Mutating a Helical Minibinder Against a Lipoprotein

The target lipoprotein: MKLFAAAGLMALTLVGCGSAPTQQDNYMDASFELCNTEVKVYSVSDDGRVRIVCADGSKFALRSEATLETMRNINADYCSGEGLSKFNESQRYYQFRCKSGETISINK

The starting minibinder, 78 residues long: QSFKELMEEIERMSPEEAYAQLSEENRRLYEELVAAAGDDREAFMQAAFQIAIERGITRETFGLLRHLYFARLAEQQQ

This is the structural model for those sequences.
């Protein structure tokens, strides 16, 4: 099924050089999706933790690429898909805020 | 509008249309990035993203730069 996806996906593969996205590609895309505008800070620590700060002050701290999928699920489940303005991943907790909501903490 | 939706719109443009949408400053930026990176996709992407952060380049401009570069690389695979 997915191998026969719409013609638009074929156009994307022709433009994209045929290479699979790297971890950095995924973080670049996530930065622009999370920030919606300009990215002011992007840094990766020695142990692979990522910090993103947007021009509007929104902040995201995640510990791995797998956290991106978790953030998408949190946005859908807690934010009705409207987006996050804050996300902080600790060892045992996710702390986050929807764009129009309060700060919420949940266990990992 | 999500970044993925924006990229879909940009990727429907011809390379000529995408280049025309760039400001004169960002056309010069594109040419400099290509001159520095050549066919090295990772070098182009890293440099473009770093400049987007340093100069506050919009995601629309970043998407146009990426589209132009990938179209150039696609032509070279023939």

The site centred on a helical stretch of the target that presented Met28 and Phe32 beside the acidic Asp25 and Asp29, with Val39 and Tyr42 nearby. Every structure and outcome described here was computed, and none was tested by experiment.

From binder helix 4, Met45, Phe49 and Ile53 lay against this hydrophobic surface, while Arg41 paired with target Asp25 and Gln46 hydrogen-bonded to target Gln24. From helix 5, Arg59 and Phe62 met target Phe32, Arg66 paired with target Asp29, and Phe70 and Leu73 touched target Cys17. Phe3 reached target Phe32 from helix 1. Each variant carried one binder mutation and was compared with the current lead, initially this starting design.

1. R66Q made the modelled interaction much weaker. Arg66 had formed a salt bridge with target Asp29, whereas the shorter, neutral glutamine found no lasting partner. The binder shifted, and its Phe70 left target Cys17. The charge pair probably helped to hold helix 5 in place.

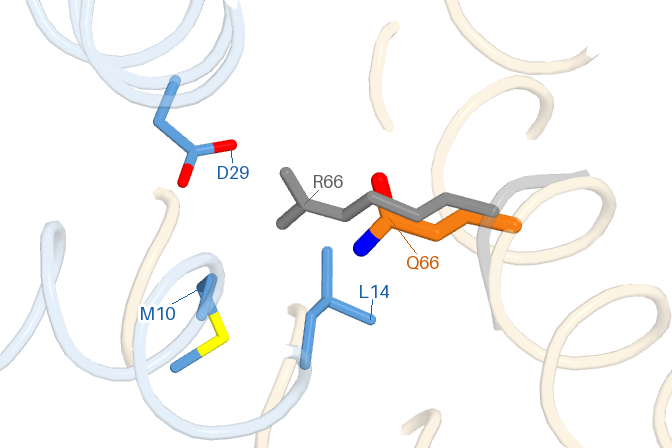
R66Q with target Met10, Leu14 and Asp29, showing the old side chain in gray, the new one in orange and target residues in blue. These views use one predicted model apiece and draw its polar contacts as dashes; the text goes by what most predictions agree on, which may be fewer bonds.

2. R59M brought a large predicted loss. Methionine still rested on target Phe32, but lacked arginine's hydrogen bond to that residue's backbone and its contact with target Asn36. The binder moved, losing the Phe3 backbone bond to target Glu33 and the Phe70 contact with target Cys17. Nonpolar contact alone seemed insufficient here.

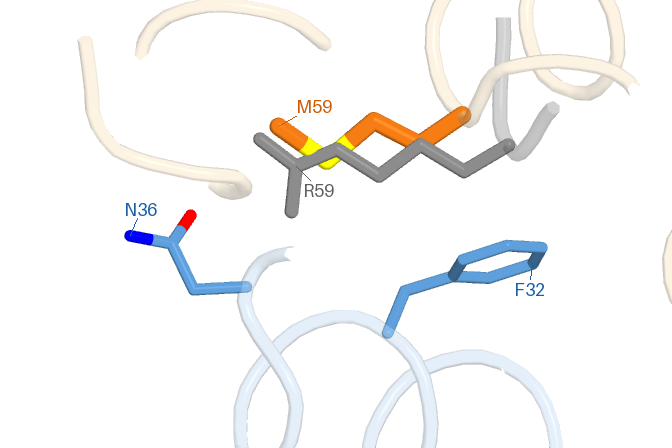
R59M beside target Phe32 and Asn36.

3. Predicted affinity decreased with F62Y. Both rings lay against target Phe32, although binder Phe70 lost its contact with target Cys17. The added hydroxyl may have been costly to bury without a partner, but the contacts did not establish a cause.

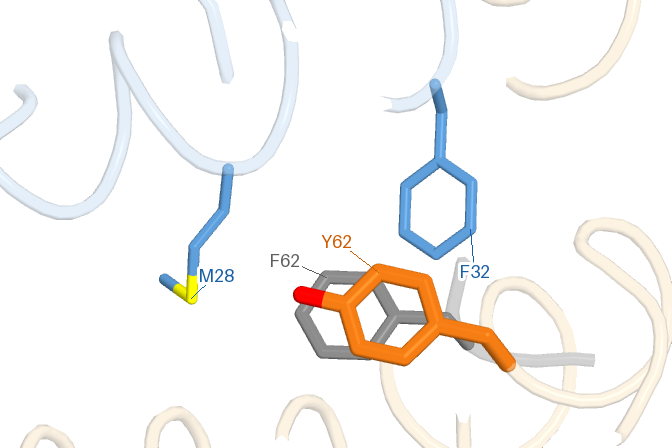
F62Y with target Met28 and Phe32.

4. I57L was computed to be favorable, and the variant became the current lead. Either isomer at this loop position only grazed target Glu38, leaving the gain unexplained. Binder Phe70 separated from target Cys17 here too, which suggested that this contact was dispensable.

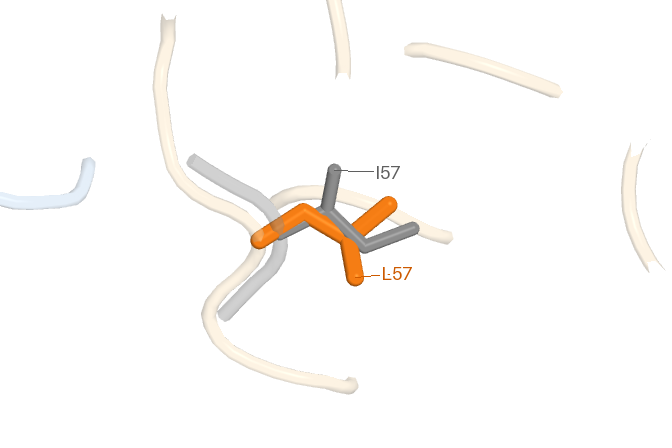
I57L, with no target residue near enough to be drawn.

5. With R41F, predicted affinity fell sharply. The ring lay against target Asp25 but could not replace arginine's salt bridge. As the binder shifted, Met45 left target Met28 and Ile53 left target Lys40. Placing a bulky nonpolar group beside a carboxylate apparently disturbed packing along helix 4.

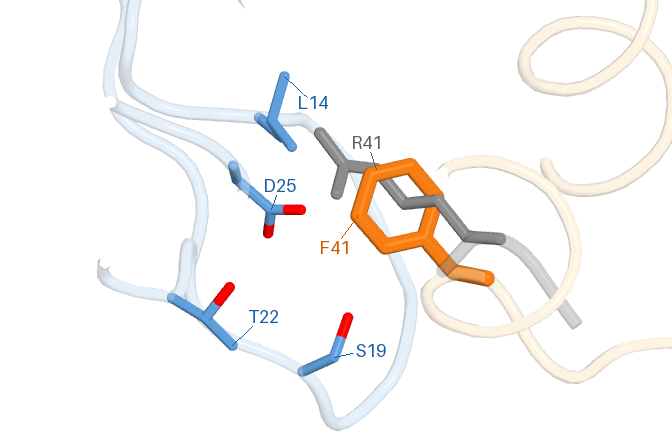
R41F among target Leu14, Ser19, Thr22 and Asp25.

6. Q77L left the modelled interaction essentially unchanged and was not kept. Gln77, near the binder's C terminus, had no regular partner, and leucine merely brushed target Gly16. Binder Arg59 gained packing against target Asn36, without evident benefit.

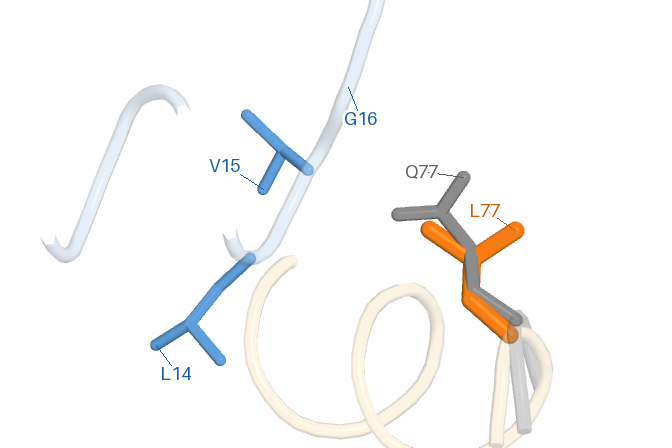
Q77L near target Leu14, Val15 and Gly16, with the old binder superimposed on the new pose.

7. G63L produced a predicted gain and joined I57L in the current lead. Neither residue made sustained contact with the target. The binder repositioned, and Phe3 lost its backbone hydrogen bond to target Glu33. Leucine favors helices more than glycine does and might have steadied helix 5, though the contacts offered no explanation.

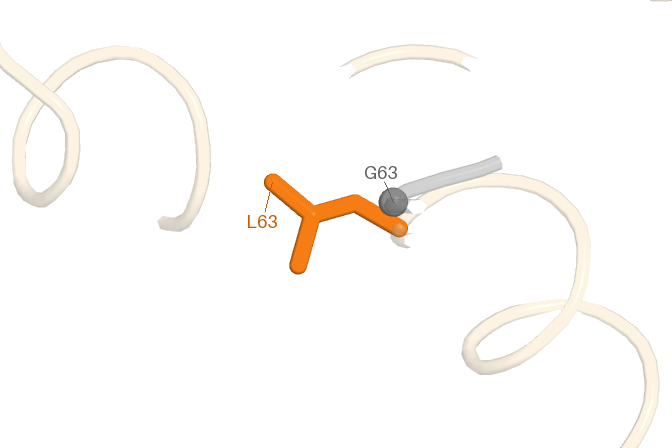
G63L, with no target residue within drawing distance.

8. R66Q, retried on the new lead, was computed to be unfavorable. This time glutamine hydrogen-bonded to target Asp29. The shifted binder gained contacts with target Ala20, Asp25 and Met28, but lost hydrogen bonds to target Gln24 and the Phe32 backbone. A neutral hydrogen bond seemed an incomplete substitute for the salt bridge.

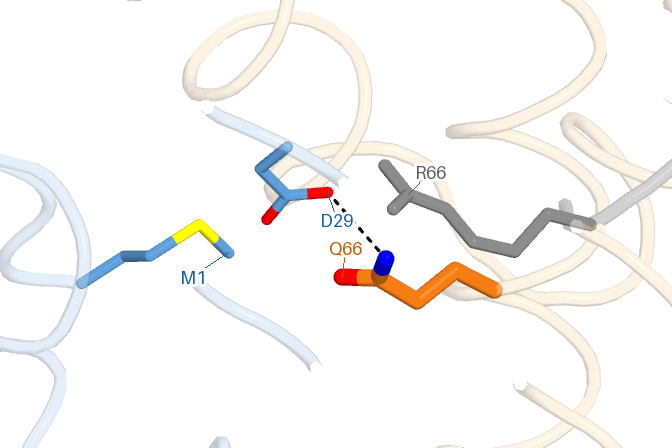
R66Q with target Met1 and Asp29.

9. K4R made no appreciable difference to predicted affinity and was set aside. The mutation preserved the positive charge at a helix 1 position where neither side chain engaged the target consistently.

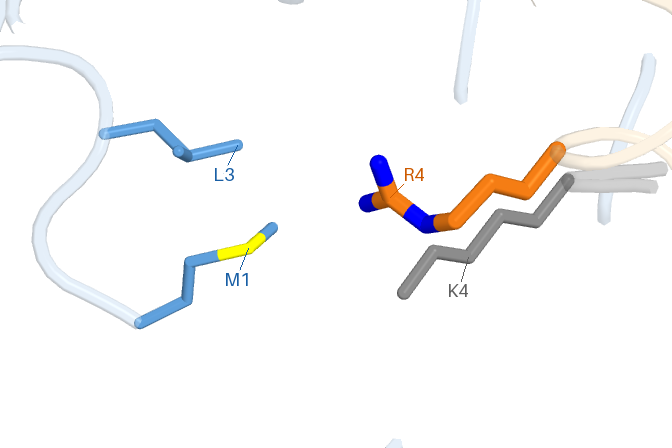
K4R near target Met1 and Leu3.

10. R66S was expected to hurt considerably. Serine, uncharged and much shorter than arginine, kept no hold on target Asp29. The binder moved, and its Gln46 lost the hydrogen bond to target Gln24. Together with the glutamine variants, this pointed to a need for both reach and positive charge.

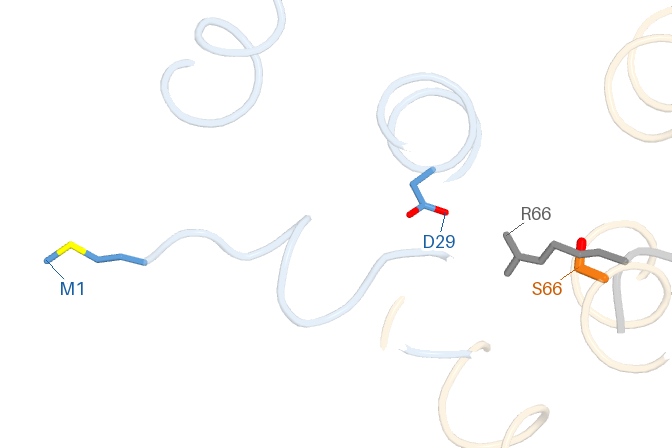
R66S alongside target Met1 and Asp29.

11. Predicted affinity held roughly level with I53V, so the current lead retained isoleucine. The smaller valine still touched target Val39 and Lys40 and exchanged Tyr42 for Val41, while binder Arg59 lost its bond to the target Phe32 backbone. This patch appeared to accept either branched hydrophobic residue.

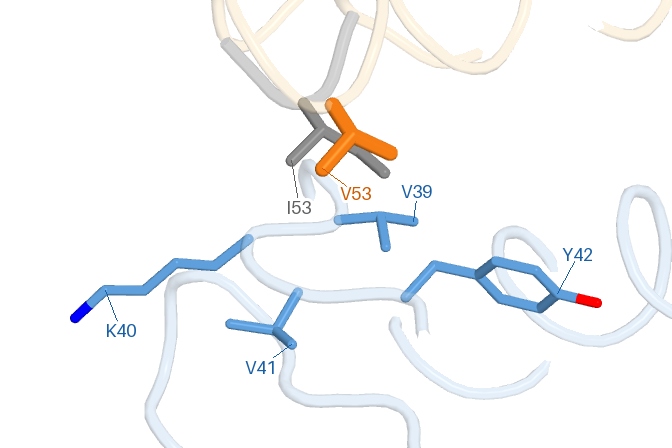
I53V with target Val39, Lys40, Val41 and Tyr42.

12. The modelled interaction became far weaker with F3I. Phenylalanine had spanned target Asp29, Phe32 and Glu33, but isoleucine no longer reached Asp29. The binder shifted, and its helix 4 lost contacts with target Gln24, Ser31 and Lys40. The broad, flat ring probably supplied a fit that hydrophobicity alone could not.

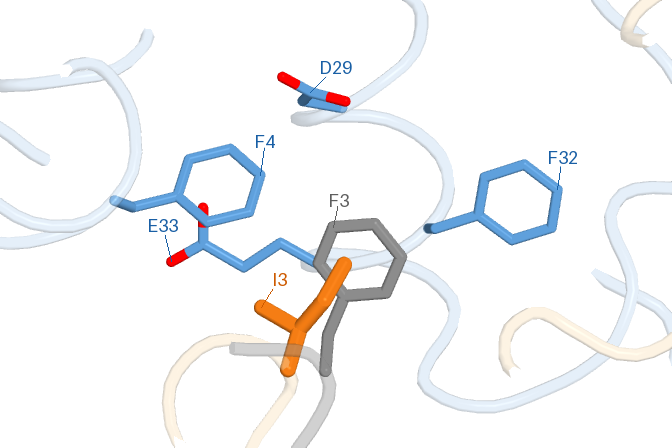
F3I with target Phe4, Asp29, Phe32 and Glu33.

13. R41A led to a predicted loss. Trimming the side chain to a methyl group removed the salt bridge with target Asp25, and the pose changed. The penalty was milder than with phenylalanine, perhaps because alanine pressed no bulky group against the carboxylate.

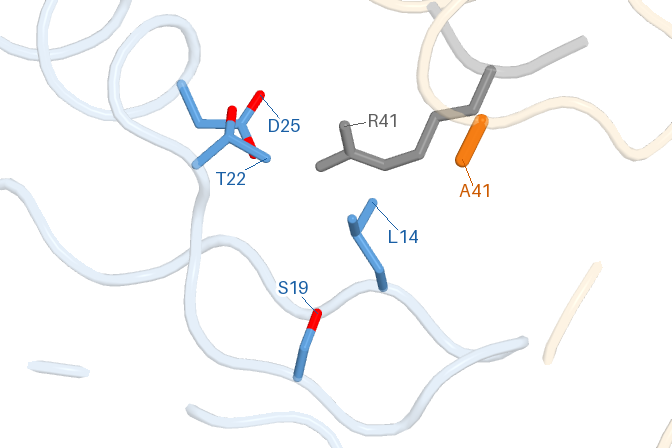
R41A near target Leu14, Ser19, Thr22 and Asp25.

14. F3Q was computed to be strongly unfavorable. The polar glutamine touched only target Glu33, giving up Asp29 and Phe32. In the altered pose, binder Gln46 and Arg59 also lost their hydrogen bonds to the target. As with isoleucine, removing the ring appeared to unsettle the wider interface.

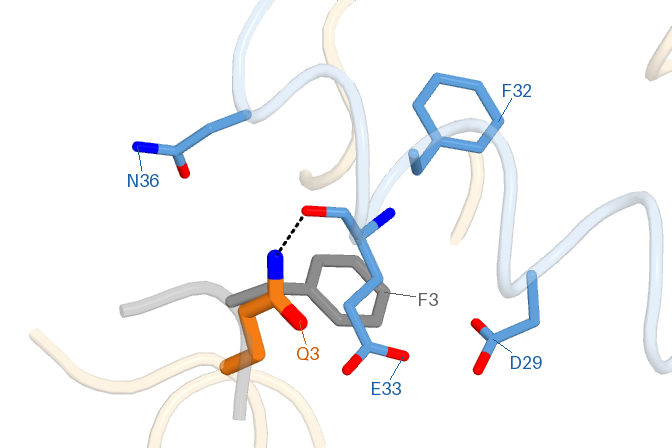
F3Q beside target Asp29, Phe32, Glu33 and Asn36.

15. R59H lowered predicted affinity. In the current lead, arginine hydrogen-bonded to target Asn36 and the Phe32 backbone. Histidine kept only the packing against Phe32, and binder Phe49 parted from target Ser31. Although histidine can form hydrogen bonds, it probably lacked the necessary reach.

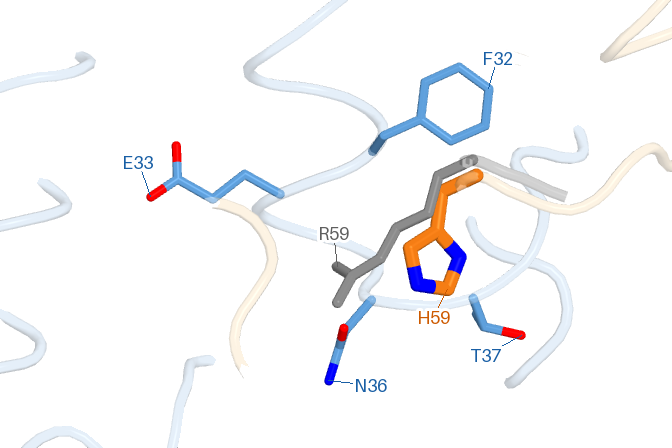
R59H with target Phe32, Glu33, Asn36 and Thr37.

16. R41T weakened the modelled interaction. Threonine made no persistent target contact, and the displaced binder lost the bond from Gln46 to target Gln24. A small polar residue seemed no more able than alanine to replace the charge pair with target Asp25.

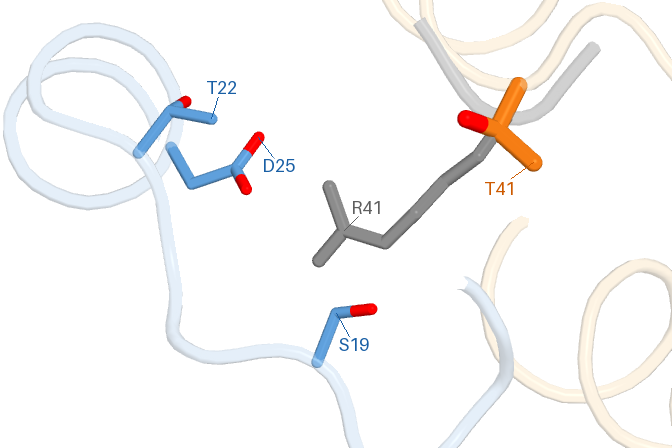
R41T beside target Ser19, Thr22 and Asp25.

17. F70L was computed to be about neutral and was not carried forward. Binder Phe70 had no stable target contact in the current lead, and leucine made none either, consistent with this part of helix 5 contributing little.

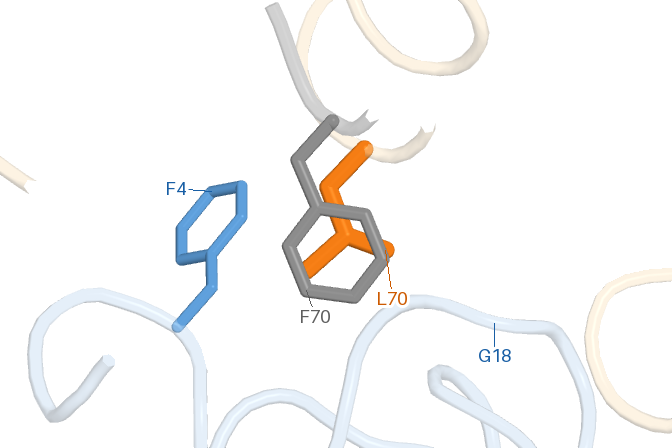
F70L near target Phe4 and Gly18.

18. F62W was expected neither to help nor to hurt, and the current lead stood. Tryptophan kept the contact with target Phe32, reached Met28 and hydrogen-bonded to Asp29. As the pose shifted, binder Met45 met target Asp25, and Arg59 bonded to the target backbone at Glu33 and Cys35. A larger ring was thus accommodated, perhaps because its polar group found a partner, but the added contacts brought no net predicted gain.

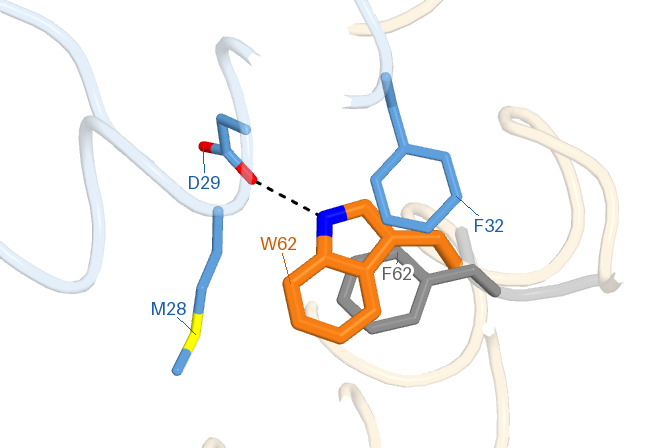
F62W with target Met28, Asp29 and Phe32.

The best design combined I57L and G63L: QSFKELMEEIERMSPEEAYAQLSEENRRLYEELVAAAGDDREAFMQAAFQIAIERGLTRETFLLLRHLYFARLAEQQQ

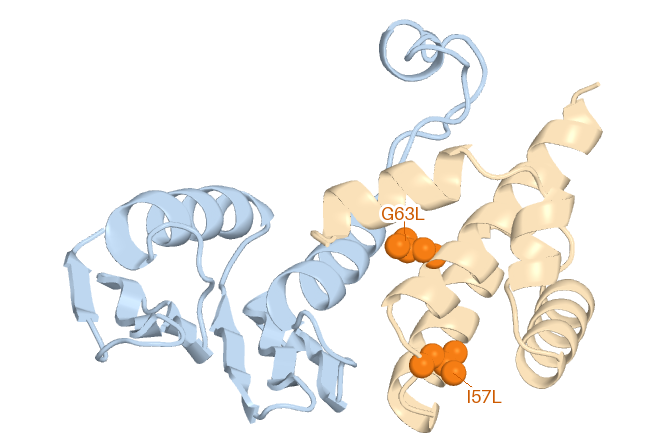
The whole final complex, with the target in pale blue, the binder in pale orange and the side chains that differ from the start as orange spheres.

This design had a confidently modelled interface and showed a large predicted gain over the start. Neither retained mutation made substantial target contact, so their benefit was presumably indirect.

Against this target, the predictions favored hydrophobic packing around Met28 and Phe32, bordered by arginines. On the binder, they preferred phenylalanine at position 3, phenylalanine or tryptophan at 62, and isoleucine or valine at 53. Arg41 and Arg66 supplied long, positive side chains for target Asp25 and Asp29, while Arg59 combined packing with hydrogen bonds to target Phe32 and Asn36. Binder Met45, Gln46 and Phe49 also lined the interface but were never varied. The predictions favored keeping leucine at 57 and 63, and avoiding shorter or neutral replacements for those arginines, a nonaromatic residue at 3, and tyrosine at 62.